# Fitting a nanobody to a charged helical surface

A surface that mixes acidic, basic and hydrophobic side chains poses a chemical problem: a binder has to cover the nonpolar parts without stranding the nearby charges away from water or a partner. This largely helical site on phosphoribosylglycinamide formyltransferase-1 is such a surface, and the binder is a nanobody. All structures and binding effects described here come from computation rather than measurement.

Target sequence: MTNEQRAEALIQKYGFDFKKISKEEIRLLIKTEITHFQEGSSEYLRLLCGYLYCIGDISDVSLIERAKYDLNMDVGCMIDQEWIDSLKNGGIEDEYVRTRDEIIKSFIFYYKDFKAEDYEMYL

Starting nanobody: QVQLVESGGGVVQPGRSLRLSCAASGFTVSTDDMGWYRQAPGKQRELVASIDSDEGYTNYADSVKGRFTISRDNSKNTMYLQMNSLKPEDTAVYYCARIVPLDPYSIELKSYWGQGTQVTVSS

Residues are numbered sequentially along each chain, not by an antibody scheme. Each candidate is made from and compared with the reference, the best design so far, beginning with the starting nanobody.

## 1. Y105G

What happens when Y105G removes an aromatic side chain from CDR3?

The edit is computed to be strongly unfavorable. Binder Tyr105 rests against target His36 and Gln38, whereas the glycine candidate cannot be placed reliably. Losing the ring and loosening the backbone may both contribute.

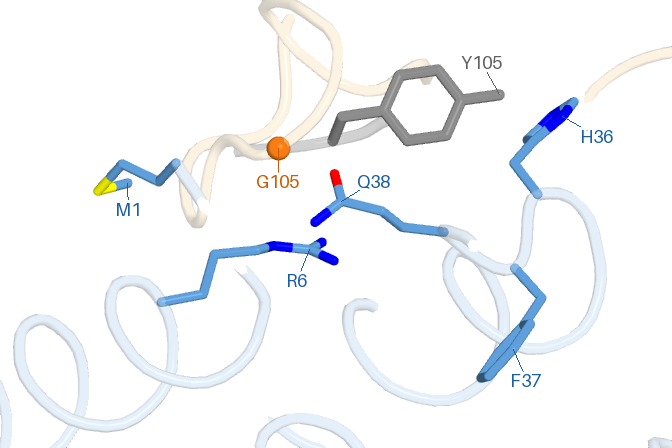
Y105G near target Arg6, His36 and Gln38, with the old side chain in gray, the new residue in orange and the target's residues in blue. In every panel, a dashed line is a polar contact in that particular model; the text follows the consensus of the predictions, so the two can differ.

## 2. I107R

How does I107R, which puts a positive charge in CDR3, fare?

It comes out far behind in the prediction. Binder Ile107 nestles among target Arg6, Ala9, Leu10, Lys13 and Tyr44. No dependable complex emerges with arginine, which probably suits neither the nonpolar surface nor its basic neighbors.

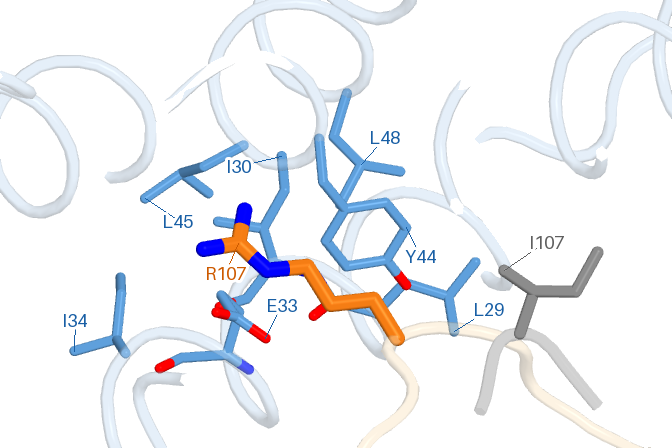
I107R laid onto the reference's pose, with target residues including Leu29, Glu33 and Tyr44.

## 3. Y105W

What does a larger ring do in Y105W?

This candidate ranks far lower. Its binding geometry is uncertain, so tryptophan cannot be said to keep tyrosine's contacts with target His36 and Gln38. Together with the glycine result, this suggests a need for tyrosine's particular shape or its hydroxyl.

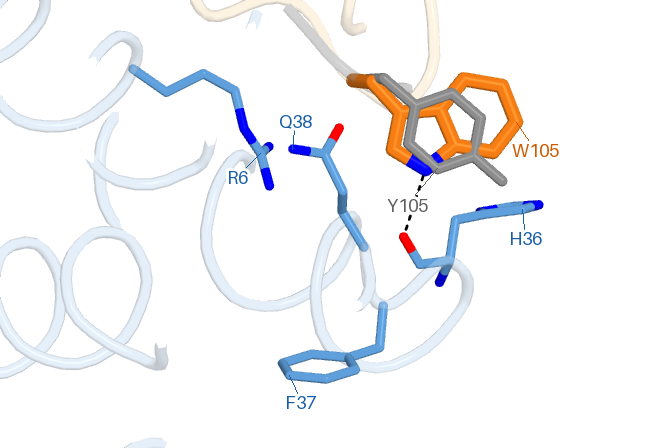
Y105W beside target Arg6, His36, Phe37 and Gln38.

## 4. N59W

Where does N59W, in CDR2, rank?

It ranks far below the reference. Binder Asn59 hydrogen-bonds to target Glu24, and the tryptophan candidate has no trustworthy placement. The bulky indole may be hard to accommodate here.

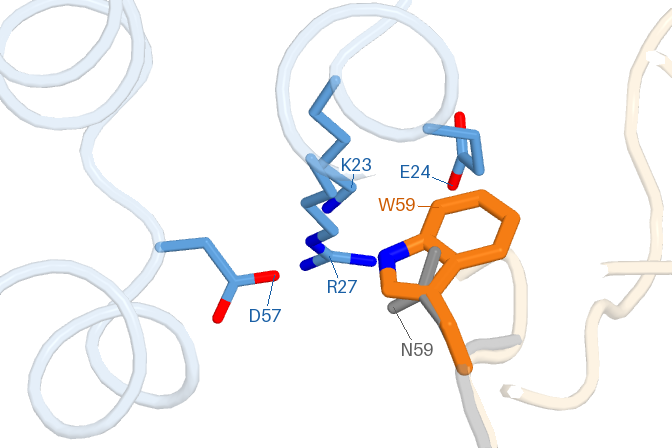
N59W superimposed on the reference's pose, near target Lys23, Glu24, Arg27 and Asp57.

## 5. L109N

What follows when L109N puts an amide in CDR3?

The prediction puts this candidate far behind. Binder Leu109 lies against target Glu25, Leu28 and Leu29, while asparagine leaves the complex unresolved. A strongly polar amide is plausibly costly to bury beside the target's leucines.

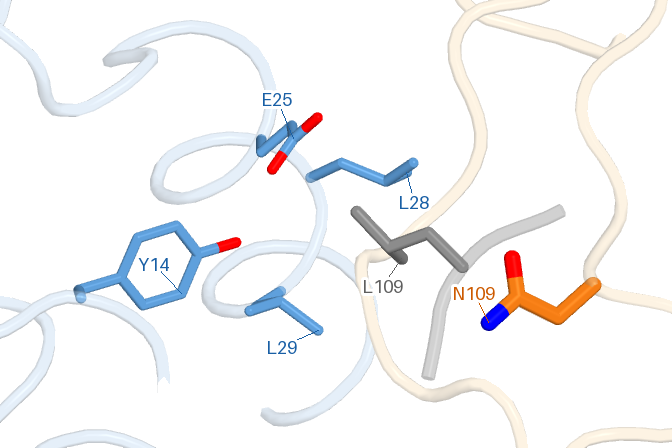
L109N laid onto the reference's pose, beside target Tyr14, Glu25, Leu28 and Leu29.

## 6. V100I

How does the added carbon of V100I affect the design?

It is computed to be highly unfavorable. Binder Val100, in CDR3, only grazes target Leu28, and the isoleucine candidate yields no reliable arrangement. So faint a contact does not explain so large a drop.

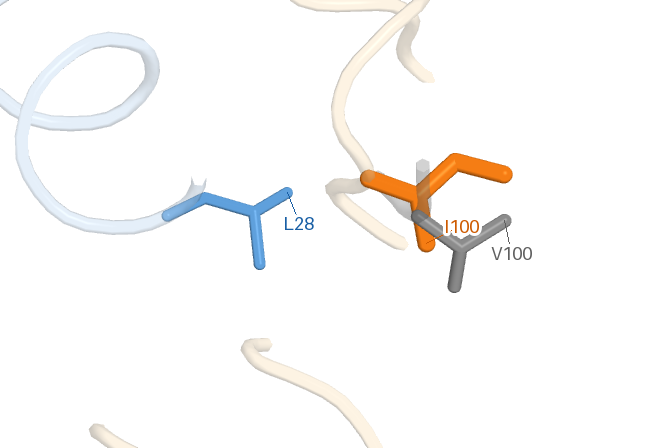
V100I overlaid on the reference's pose, next to target Leu28.

## 7. N59D

What comes of turning an amide into an acid with N59D?

The candidate ranks much lower. Binder Asn59 can donate a hydrogen bond to target Glu24; aspartate cannot, and might repel that carboxylate. This remains an inference, since the new complex is not modelled with confidence.

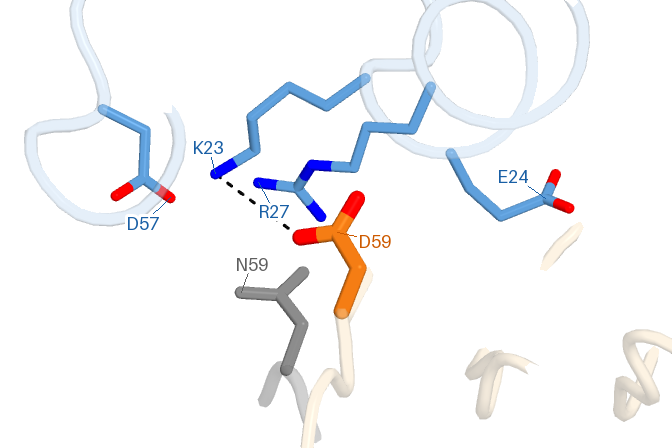
N59D with target Lys23, Glu24, Arg27 and Asp57.

## 8. I99L

What is the effect of moving a side-chain branch with I99L?

The edit is computed to be favorable, and this candidate becomes the reference. In CDR3, binder Ile99 touches target Leu28, while Leu99 reaches target Glu25 as well. Branching farther from the backbone seems to fit this helix better.

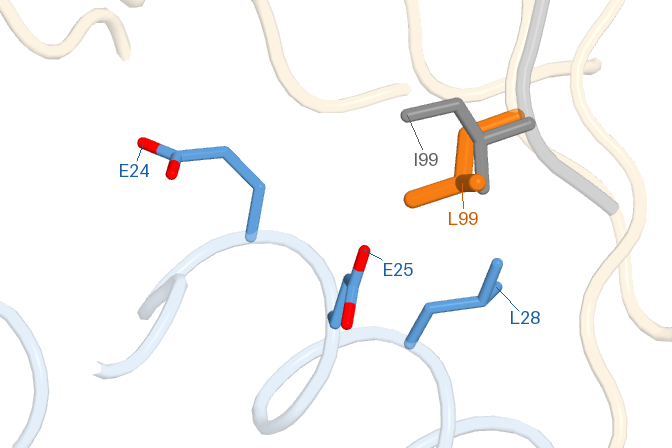
I99L beside target Glu24, Glu25 and Leu28.

## 9. D32S

How does D32S, which removes a charge from CDR1, compare?

It comes out ahead in the prediction and is carried forward. Neither Asp32 nor Ser32 of the binder touches the target consistently. Elsewhere, binder Ser53 gains a hydrogen bond to target Lys31, and binder Tyr57 gains one to target Lys23 while settling against target Arg27. The benefit appears indirect, perhaps through the seating of CDR2.

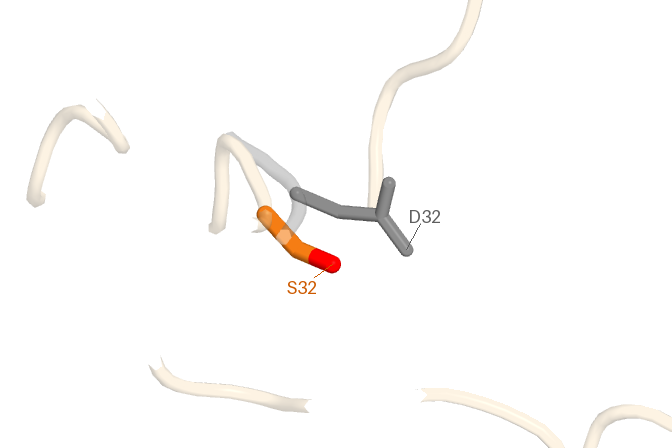
D32S in close-up, with no target residue near enough to be drawn.

## 10. S111Y

What happens when S111Y adds a ring to CDR3?

The candidate ranks far higher and becomes the reference, now carrying I99L, D32S and S111Y. Binder Ser111 has no lasting target contact, but Tyr111 both lies against target Glu25 and hydrogen-bonds to it. Tyrosine probably spans a gap that serine is too short to cross.

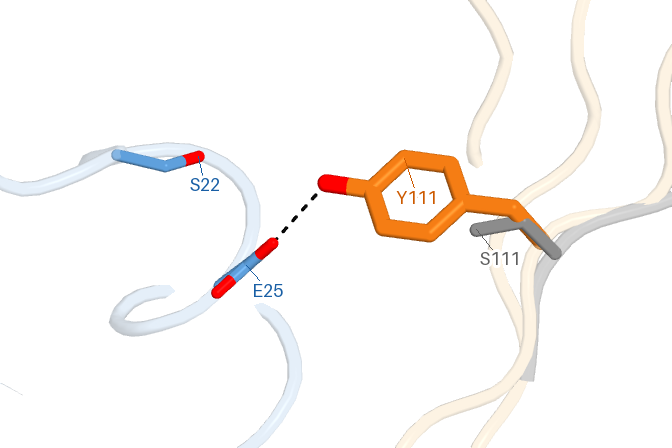
S111Y near target Ser22 and Glu25.

## 11. D33G

Where does the CDR1 edit D33G leave the design?

It falls behind in the prediction. Binder Asp33 forms a salt bridge with target Lys31, whereas glycine makes no stable contact. Binder Asp52 also loses its bridge to target Arg27, and binder Tyr57 leaves target Lys23 and Arg27, suggesting that the original charge pair helps hold CDR2 in place.

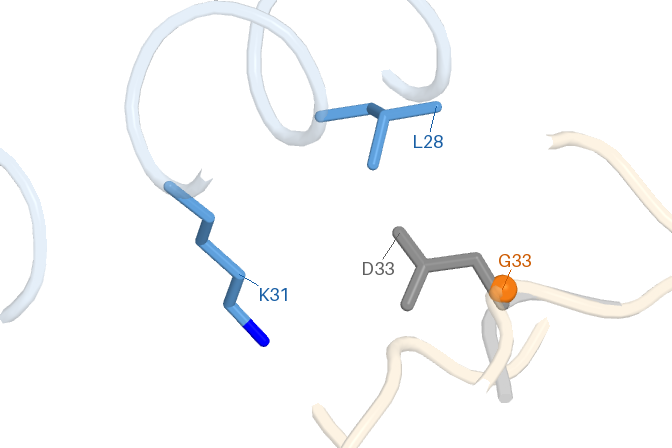
D33G beside target Leu28 and Lys31.

## 12. S50H

How does an imidazole in CDR2 fare with S50H?

The ranking is about level, so the reference stands. Binder His50 still touches target Glu24 but lacks serine's hydrogen bond. Binder Tyr37 gains a bond to that glutamate, while binder Asn59 switches from it to target Lys23. These exchanges may offset one another.

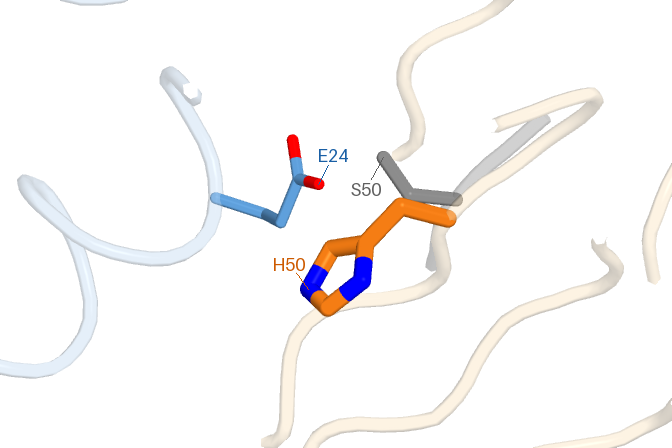
S50H next to target Glu24.

## 13. D52T

What does trading an acid for a hydroxyl do in D52T?

This CDR2 edit is computed to be unfavorable. Binder Asp52 forms salt bridges with target Arg27 and Lys31, which threonine merely brushes. Binder Tyr57 also loses its hold on target Lys23 and Arg27. A new backbone hydrogen bond from binder Pro104 to target Arg6 apparently cannot compensate.

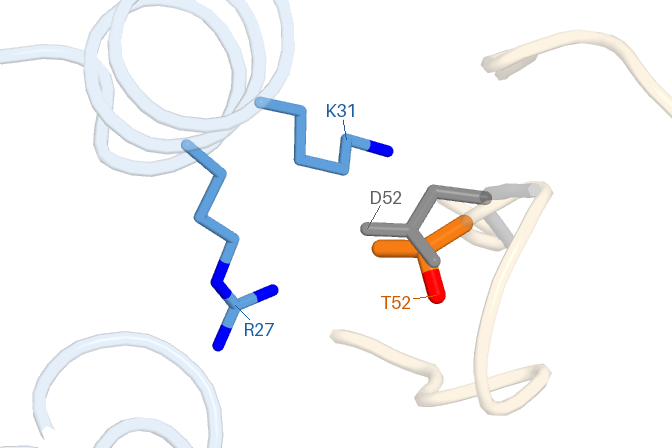
D52T with target Arg27 and Lys31.

## 14. L109T

How does the shorter side chain of L109T compare?

It comes out roughly even in the prediction and is not kept. Binder Thr109 retains target Glu25 and Leu28 but not Leu29. Binder Leu99 loses contact with target Glu25 and Leu28, and target Lys13 exchanges its contact with binder Ile107 for a salt bridge to binder Glu108. Threonine's methyl group may preserve packing that asparagine cannot, although the two edits are made on different references.

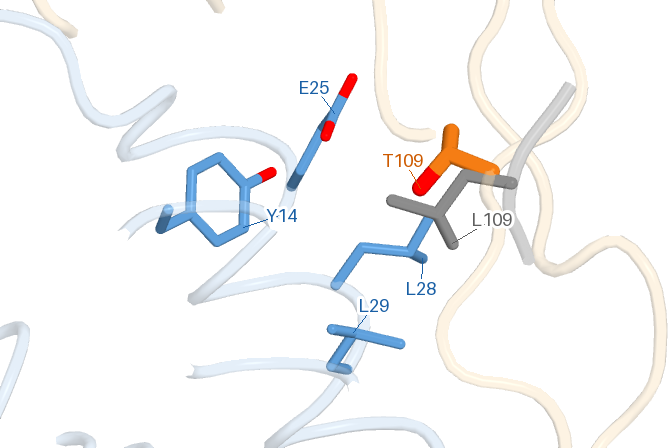
L109T among target Tyr14, Glu25, Leu28 and Leu29.

## 15. S53D

What results when S53D adds an acid to CDR2?

The edit is computed to be about neutral, and serine stays. Binder Ser53 hydrogen-bonds to target Lys31, and Asp53 makes a salt bridge instead. Since binder Asp33 and Asp52 already pair with that lysine, further charge may add little.

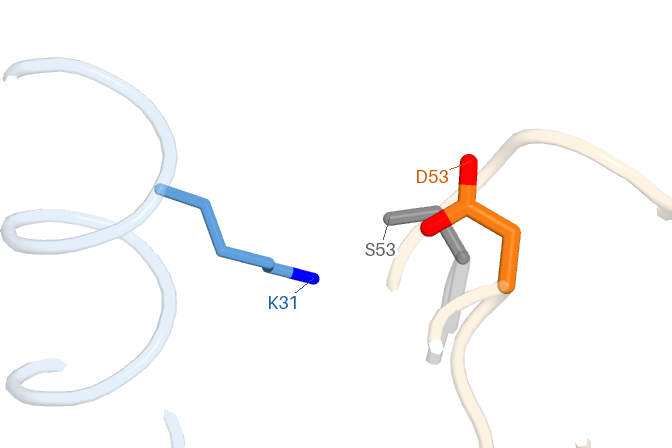
S53D beside target Lys31.

## 16. S50N

Where does S50N, a change from hydroxyl to amide, rank?

It ranks alongside the reference, which is retained. Binder Asn50 touches target Glu24 without serine's hydrogen bond, and that glutamate loses its bond to binder Asn59 while gaining one to binder Tyr37. As with histidine, the network seems able to change donors.

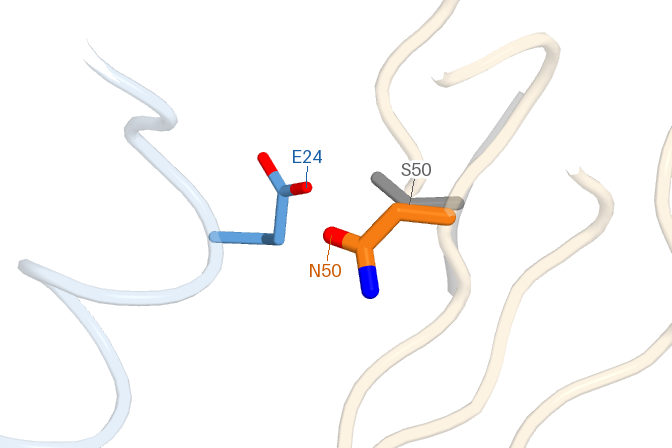
S50N near target Glu24.

## 17. N59I

What does a nonpolar side chain do in N59I?

The prediction is essentially unchanged, and asparagine is kept. Binder Ile59 rests against target Lys23 and Glu24, giving up the hydrogen bond to the latter. Binder Ser50 also releases that glutamate, while binder Tyr37 bonds to it. Bulk and charge may therefore explain the tryptophan and aspartate results better than a lost bond, though those candidates start from a lower-ranked reference.

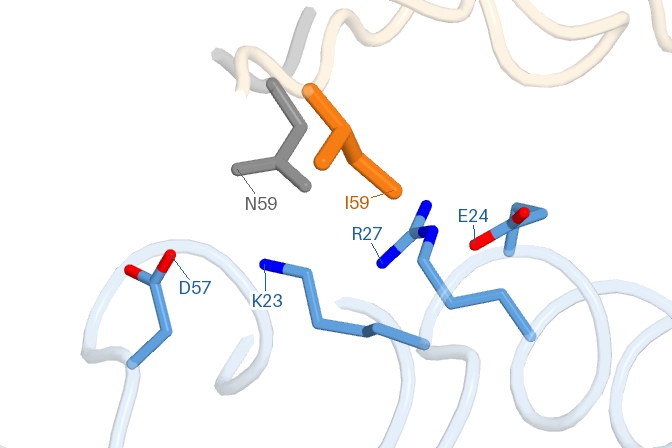
N59I with target Lys23, Glu24, Arg27 and Asp57.

## 18. P101S

What happens when P101S replaces a CDR3 proline?

The candidate ranks about the same and is not carried forward. Binder Ser101 keeps proline's contacts with target Leu28 and Thr32, and binder Pro104 gains a backbone hydrogen bond to target Arg6. The rigid ring appears dispensable here.

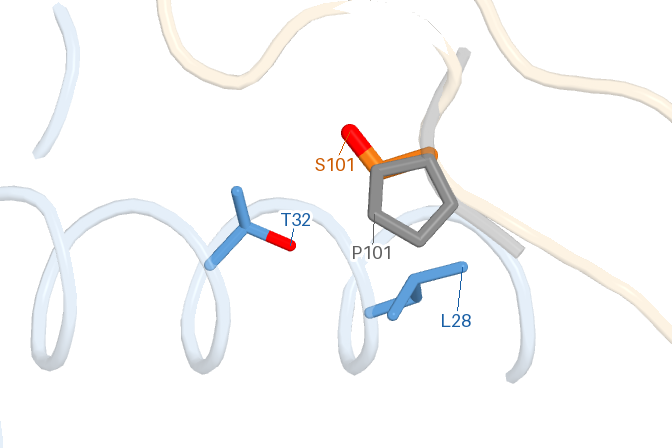
P101S beside target Leu28 and Thr32.

## What this target wants from a binder

The best design of the series combines D32S, I99L and S111Y. It ranks far higher than the start, and its interface is predicted with confidence.

Final nanobody: QVQLVESGGGVVQPGRSLRLSCAASGFTVSTSDMGWYRQAPGKQRELVASIDSDEGYTNYADSVKGRFTISRDNSKNTMYLQMNSLKPEDTAVYYCARLVPLDPYSIELKYYWGQGTQVTVSS

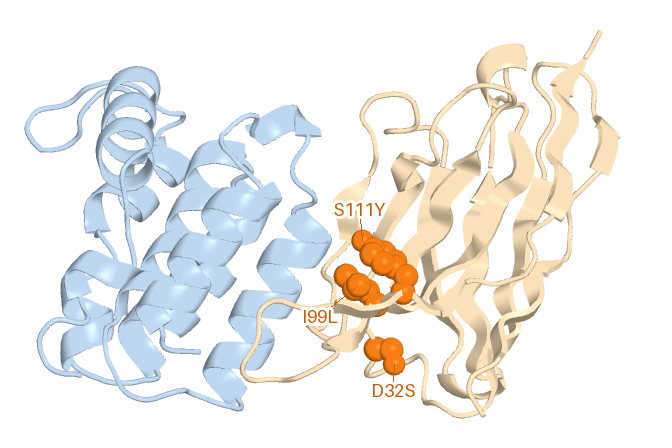
The whole final complex, with the target in pale blue, the binder in pale orange and the side chains that differ from the start as orange spheres.

In CDR3, the predictions favor well-fitted nonpolar and aromatic side chains. Binder Leu99 and Leu109 cover the area around target Leu28, and binder Ile107 sits by target Leu10 and Tyr44. Binder Tyr105 meets target His36, while binder Tyr111 supplies both packing and a hydrogen bond at target Glu25.

In CDR1 and CDR2, they favor acids that face basic residues: binder Asp33 at target Lys31, and binder Asp52 at target Arg27 and Lys31. Binder Asp54 bridges to target Arg27 and Arg66, and binder Tyr57 bonds to target Lys23, but neither is tested by an edit. At binder position 32, which has no steady partner, serine is preferred to aspartate.

Binder positions 50, 53 and 101 tolerate the replacements tried without clear gain, as do 59 with isoleucine and 109 with threonine. The predictions argue against removing the binder's acids at 33 and 52. At least in the starting nanobody, they also disfavor arginine at 107, asparagine at 109, glycine or tryptophan at 105, tryptophan or aspartate at 59, and even isoleucine at 100.